# Refining a minibinder against a HEAT repeat protein

The starting design was a 64-residue helical minibinder, modeled against a HEAT repeat domain-containing protein from Gammaproteobacteria.

Target sequence: MRPEDKNDIFQKFEAWMGDSENSNWTAYSSELVAKVVLCDFSADDWIKLAATVLSKAEYWQQRCIVSLGENRSPEAIEIIKLILMQSSYFDARTIAIYELDWAEVAIESKYTPAIIEIINSTPYEDVEPELKSLLAKSQASTD

Starting binder: PRGGFFENYRRRRALERVIRENPGASEEELYRIYRRRAERKGLLDEDETEEEVVDLFRRARRRR

Backbone model:
Amino acid sequence: MRPEDKNDIFQKFEAWMGDSENSNWTAYSSELVAKVVLCDFSADDWIKLAATVLSKAEYWQQRCIVSLGENRSPEAIEIIKLILMQSSYFDARTIAIYELDWAEVAIESKYTPAIIEIINSTPYEDVEPELKSLLAKSQASTD
Amino acid sequence: PRGGFFENYRRRRALERVIRENPGASEEELYRIYRRRAERKGLLDEDETEEEVVDLFRRARRRR
Repeated sequence: MRPEDKNDIFQKFEAWMGDSENSNWTAYSSELVAKVVLCDFSADDWIKLAATVLSKAEYWQQRCIVSLGENRSPEAIEIIKLILMQSSYFDARTIAIYELDWAEVAIESKYTPAIIEIINSTPYEDVEPELKSLLAKSQASTD
Repeated sequence: PRGGFFENYRRRRALERVIRENPGASEEELYRIYRRRAERKGLLDEDETEEEVVDLFRRARRRR
């Protein structure tokens, strides 16, 4: 196994995320990233993503979250949870709730305060079913 | 502020909810439901044609 082969997949992921919000991102991008790139992540690649995602710009975090949600591996779900808890970007945190709800994964009660914060900060007319659904799941959790 | 990414993301999820809630519905019926909900929520993209939305329903159904 060559060193560049071990590093190519994370660099490939970064190339898909792009270098600006104006870089090309299409309706198919998240599915392709999930199937072609994230499926080849090693344990070290997942650790590196978790360590760096919060420092990225908003567009990068948004593209990252939707790709992770298409992948749905345990490692991907943990990073979506990290973004929900710690991202400085309101829209990224909100997308994380949607992705966790659609993934149909268990969600521990420790996430309830973050979900409530997002709901309370969302205009009433914009509170969509996924937000309420994930809240209910977290409140029903037996931890 | 809500940019184009998040608003488009919400439209895609709204479309997927319509599919999930109406198994077996025709594309025309799905479009009517989607459009009524999007208009009520202020989420409708006025530049998006009926044909484009129906194509999205077809793609989403093939993925599922």

The binder's first helix formed most of the interface. F5, F6 and Y9 lay on a largely hydrophobic patch around target V66, I95 and Y98, while arginines further along met target W102 and nearby acidic residues. The third helix reached target Y28, E31 and E70.

All structures and binding effects here were computed, and none was tested experimentally. Each candidate was built from and compared with the template, the best design up to that point. Replacements always refer to the binder.

## 1. F6→R, Y9→F and R20→K

F6 had packed against target D91, T94, I95 and Y98. Y9 had touched target V66, I95 and Y98 and hydrogen-bonded to E99, while R20 had rested on target W102. With these replacements applied, predicted binding fell sharply.

The binder shifted, R6 and K20 paired with target D91 and D101, and F9 lost the hydrogen bond. The new salt bridges probably could not make up for lost aromatic packing and a missing hydroxyl.

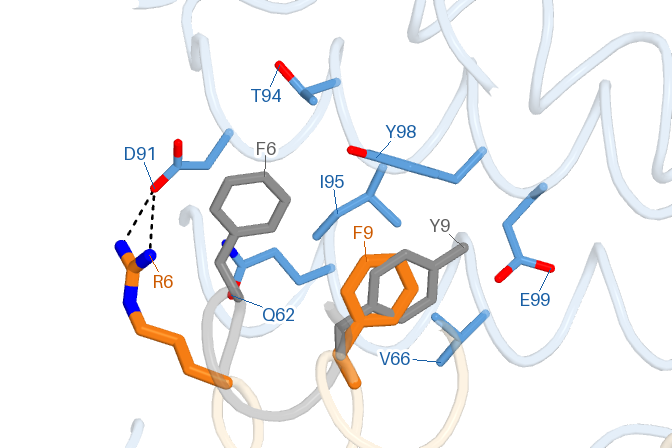
Y9→F and F6→R near target D91, I95, Y98 and E99, with old side chains gray, new ones orange and target residues blue. Throughout, dashed lines are the polar contacts of just the one model drawn; the text follows the consensus of the predictions, so the two can differ.

## 2. R10→S and R13→K

R10 had formed salt bridges with target D126 and E128. R13 had lain against target Y98 and W102 while pairing with E99. In the models, the replacements appeared to compromise binding.

K13 kept those contacts, but S10 made no steady ones. Serine, short and uncharged, was the likelier cause.

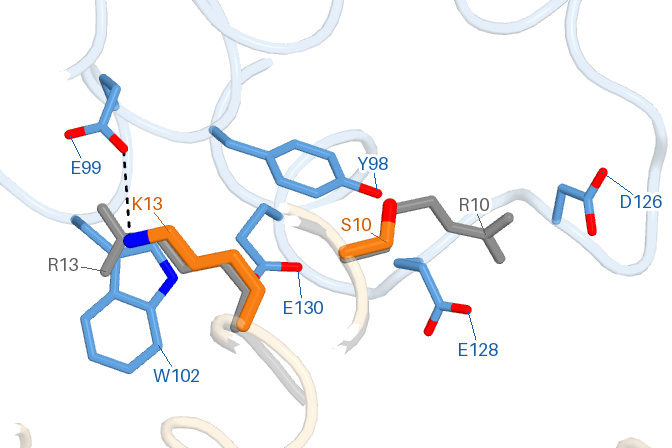
R13→K and R10→S with target Y98, E99, W102, D126 and E128.

## 3. P1→A, R10→L and R59→S

P1 had no stable partner, R10 had paired with target D126 and E128, and R59 had packed against and hydrogen-bonded to target Y28. This candidate showed reduced predicted binding.

L10 touched target Y98 but could not form salt bridges, and neither A1 nor S59 engaged the target. Losing either arginine could explain the decline.

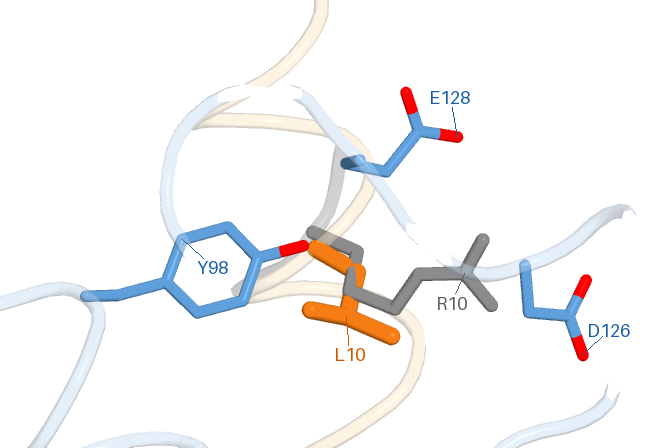
R10→L beside target Y98, D126 and E128.

## 4. R2→I, F5→W and R37→Y

R2 had only grazed the target, F5 had packed against target Q62, R63, V66 and I95, and R37 in the second helix had no steady contact. Once these changes were made, computed binding stayed about level.

I2 made no lasting contact, and Y37 hydrogen-bonded to target E128. W5 kept the same partners, suggesting room for a larger aromatic ring.

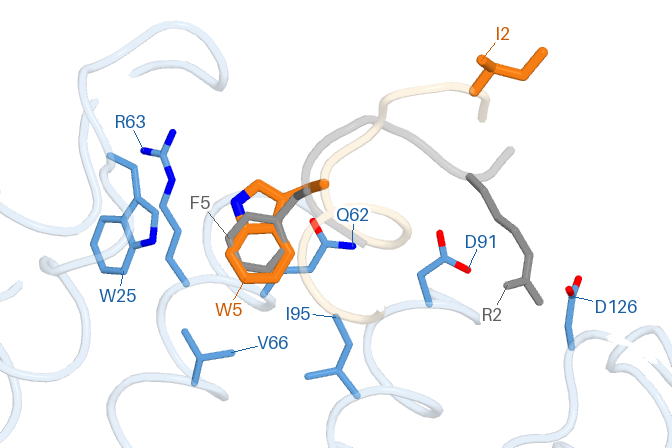
F5→W and R2→I with target Q62, R63, V66, D91 and I95.

## 5. R2→N, F6→R and R13→S

R2 had brushed the target, F6 had covered the patch around target I95, and R13 had joined target Y98, E99 and W102. The modeling suggested that these replacements severely weakened binding.

The binder moved: N2 hydrogen-bonded to target Q62 and R63, R6 paired with target D91, and S13 reached target E130. These polar contacts were probably a poor trade for the packing lost at positions 6 and 13.

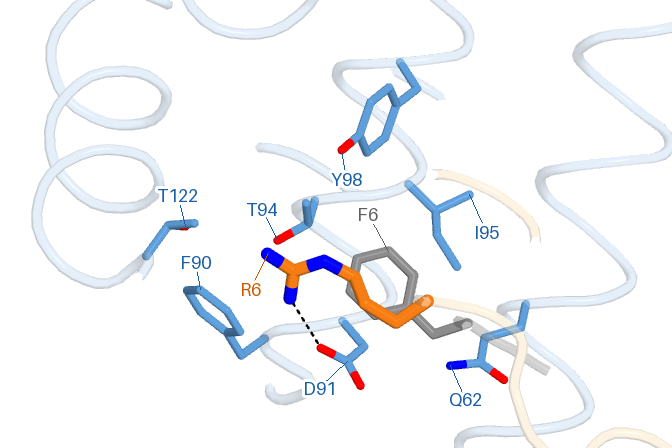
F6→R among target D91, T94, I95 and Y98.

## 6. R59→H and R63→K

In the third helix, R59 had contacted target Y28, and the binder's R63 had formed salt bridges with target E31 and E70. The candidate showed improved predicted binding and became the template.

H59 still packed on target Y28 but now touched and hydrogen-bonded to target E31, while K63 preserved the salt bridges. The compact histidine ring may have fitted this edge better, although neither change was tested alone.

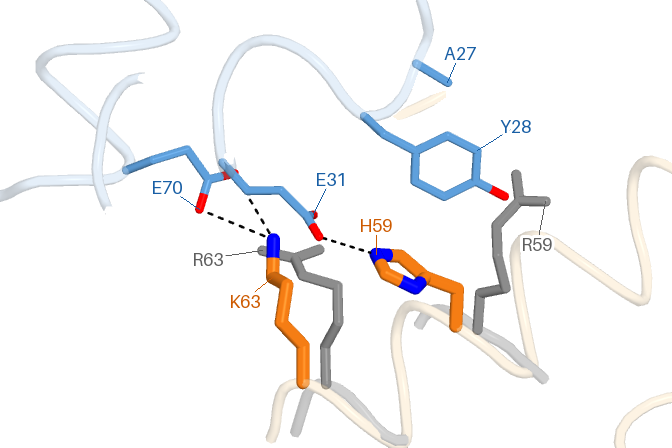
R59→H and R63→K facing target Y28, E31 and E70.

## 7. F5→K, R13→A and R20→K

F5 had sat against target V66 and I95, R13 against target Y98, E99 and W102, and R20 against target W102, now also pairing with E104. With all three replaced, expected binding dropped steeply.

No reliable binding arrangement emerged, so the contacts offered no explanation. Putting a charge on the hydrophobic patch and truncating R13 were both plausible causes.

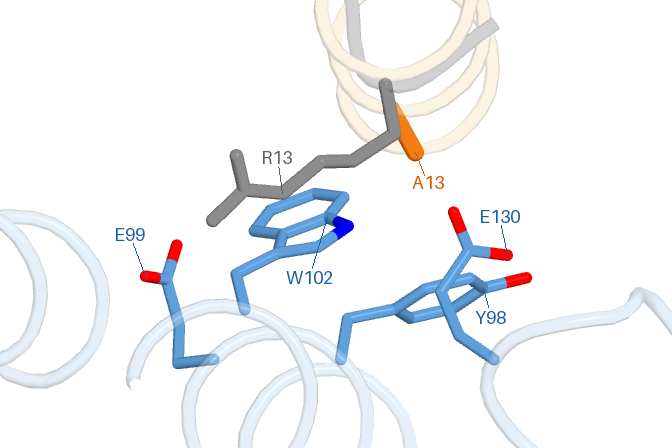
R13→A with target Y98, E99, W102 and E130.

## 8. F5→Y, F6→K and K41→E

F5 and F6 had flanked target I95, and K41 had paired with target E128. These replacements appeared to undermine modeled binding badly.

The binder slipped, leaving Y5 on target Q62, K6 paired with target D91, and E41 without a partner. Y9 also lost its bond to target E99. A charge at position 6 again accompanied displacement, suggesting that this site needed a hydrophobic side chain.

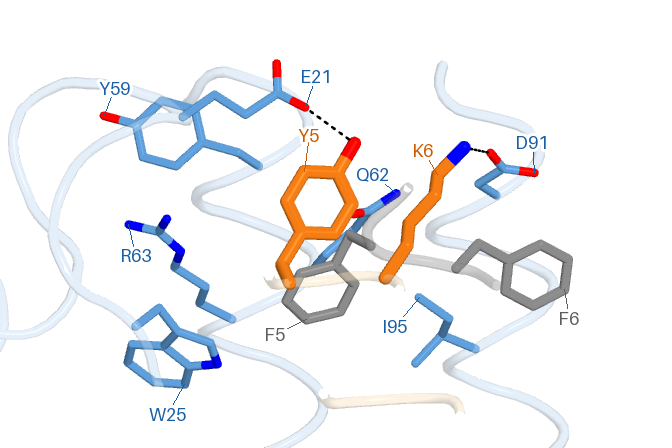
F5→Y and F6→K near target Q62, R63, D91 and I95.

## 9. R36→A, R37→Y and F57→I

None of R36, R37 or F57 had touched the target consistently. The resulting candidate showed stronger predicted binding and became the template, carrying H59 and K63 with it.

Y37 hydrogen-bonded to target E128 as K41 lost its salt bridge there, and L56 settled against target Y28. Y37 had made the same bond in candidate 4 without a net gain, so that bond did not clearly explain the result. A36 and I57 made no steady contact, but may have altered how the helices sat.

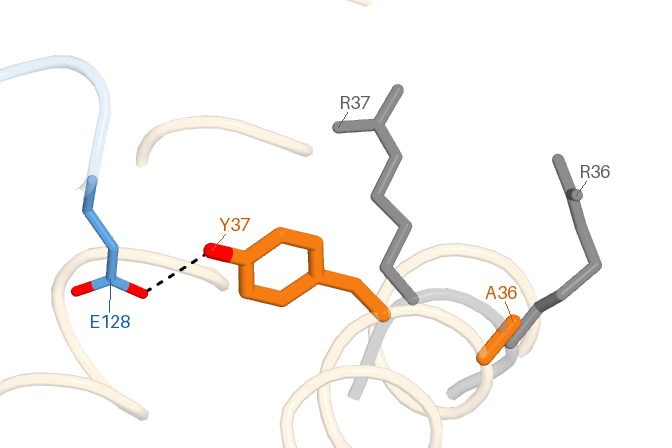
R37→Y and R36→A with target E128.

## 10. Y9→I, R13→K and R17→Q

Y9 and R13 had both engaged target Y98 and E99. R17 had packed on target W102 and P129 and paired with E128 and E130. When these replacements were applied, predicted binding fell a long way.

The binder could not be placed with confidence. K13 had kept its contacts in candidate 2, so losing the tyrosine ring or the charge at position 17 seemed more likely to blame.

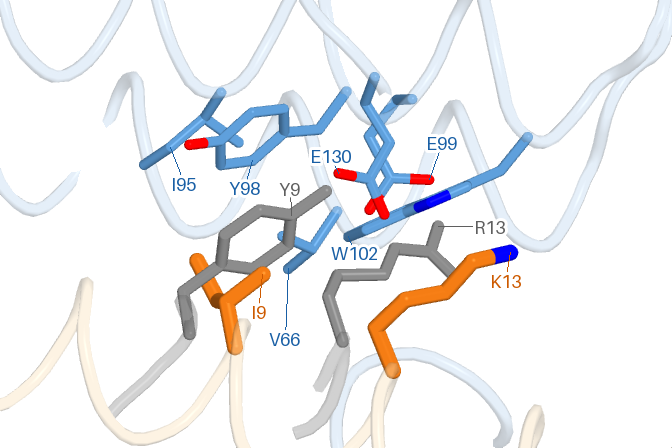
Y9→I and R13→K with target V66, I95, Y98, E99 and W102.

## 11. E16→S and L56→M

E16 had leaned on target W102, and L56 on target Y28. By the models' estimate, the replacements were roughly neutral for binding.

S16 still touched target W102, while M56 only skimmed target Y28. Neither the acidic charge nor close leucine packing seemed essential.

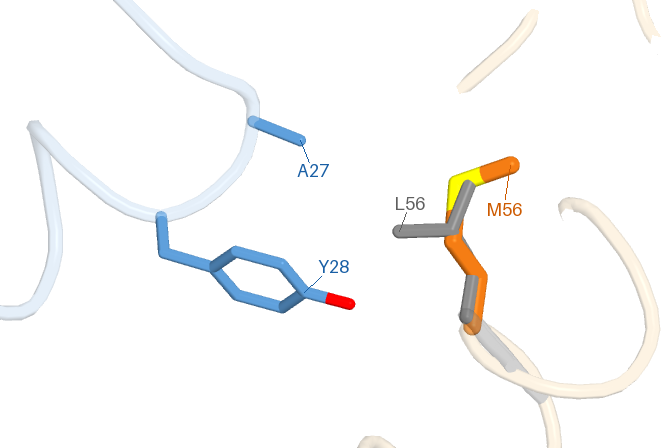
L56→M beside target A27 and Y28.

## 12. R17→E and K63→L

R17 had formed salt bridges with target E128 and E130, and K63 with target E31 and E70. This candidate showed greatly reduced predicted binding.

E17 lost its hold on the target, L63 merely packed against target E31, and Y37's hydrogen bond disappeared. Both changes removed positive charge from acidic surroundings, and E17 probably added repulsion.

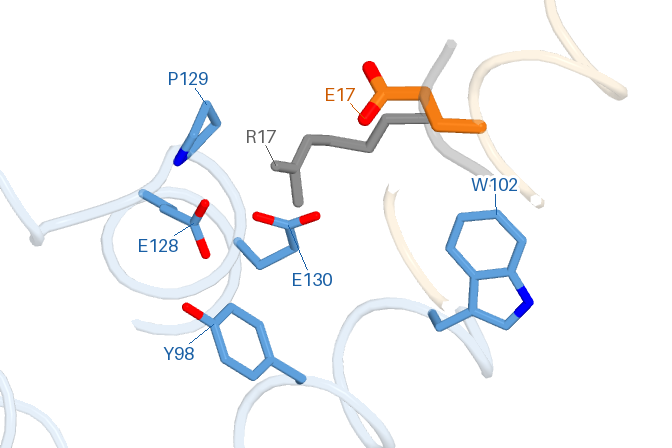
R17→E with target W102, E128, P129 and E130.

## 13. R13→K and E16→Q

R13 had contacted target Y98, E99 and W102, close to the like-charged target R72, while E16 had touched target W102. With both replaced, computed binding held about steady.

K13 kept the packing and salt bridge, and Q16 stayed on target W102. A long, positive side chain apparently sufficed at position 13, pointing to S10 as the cause of candidate 2's decline.

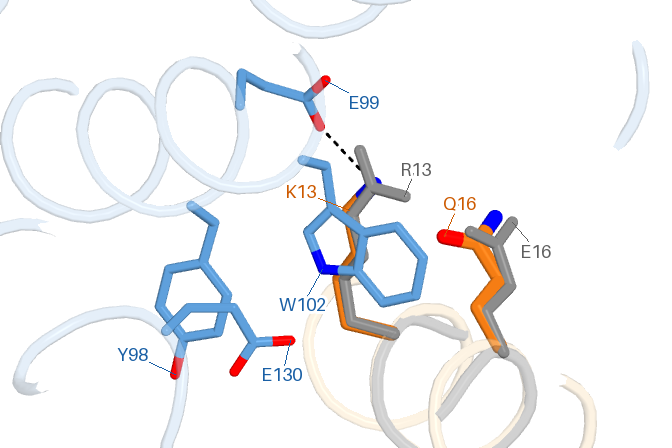
R13→K and E16→Q alongside target Y98, E99 and W102.

## 14. F5→L, F6→N and Y9→R

F5, F6 and Y9 had together covered target V66, I95 and Y98. In the predictions, replacing them appeared to damage binding severely.

No dependable placement was found. Removing all three rings probably dismantled the hydrophobic center of the interface, though their separate roles could not be resolved.

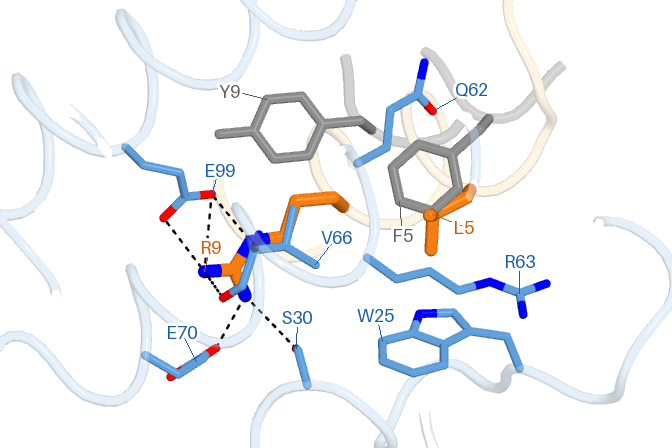
Y9→R and F5→L with target Q62, R63, V66 and E99.

## 15. E16→Q and I33→L

E16 had rested on target W102, and I33 in the second helix had no regular target contact. The candidate showed essentially unchanged predicted binding.

Q16 kept its contact and L33 gained none, consistent with conservative changes at undemanding positions.

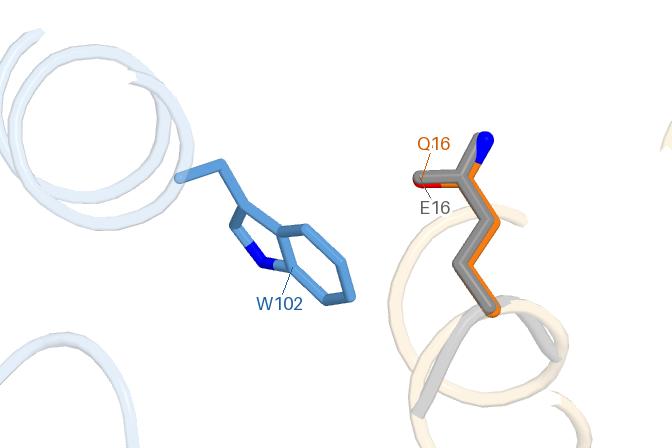
E16→Q next to target W102.

## 16. R13→K and R20→K

R13 and R20 had both packed on target W102, with R13 also touching target Y98 and pairing with E99. With lysine at both positions, expected binding remained about the same.

K13 retained these contacts, and K20 added a salt bridge to target E104 without an evident net benefit. Lysine's long, charged side chain seemed an adequate substitute at both sites.

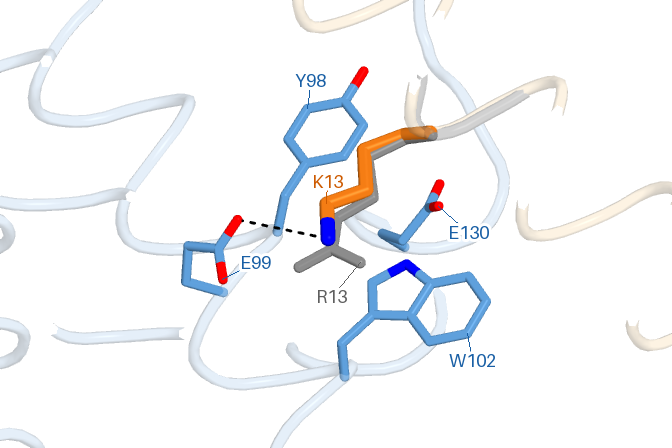
R13→K with target Y98, E99, W102 and E130.

## The final design and what the target favored

Candidate 9 was the best overall, carrying R36→A, R37→Y, F57→I, R59→H and R63→K. It had a confidently modeled interface and was predicted to bind far better than the starting design.

Final binder: PRGGFFENYRRRRALERVIRENPGASEEELYRIYRAYAERKGLLDEDETEEEVVDLIRHARRKR

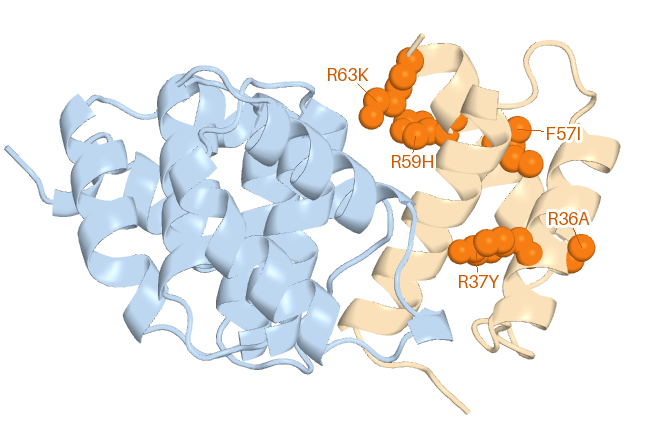
The final complex, with the target pale blue, the binder pale orange and side chains that differ from the start shown as orange spheres.

The predictions favored keeping the first helix's aromatic residues, F5, F6 and Y9, over target V66, I95 and Y98, with Y9's hydroxyl reaching target E99. Tryptophan was tolerated at position 5. They also favored long, positive side chains: R10 and R17 for target D126, E128 and E130, and arginine or lysine at positions 13 and 20 beside target W102. Position 16 accepted serine or glutamine.

The predicted gains came from combined changes in the other helices, which left H59 against target Y28 and E31, K63 between target E31 and E70, and Y37 bonded to target E128. Although the evidence came from grouped replacements, the models argued against putting charges on the hydrophobic patch, shortening position 13, or removing positive charge at positions 10, 17 and 63.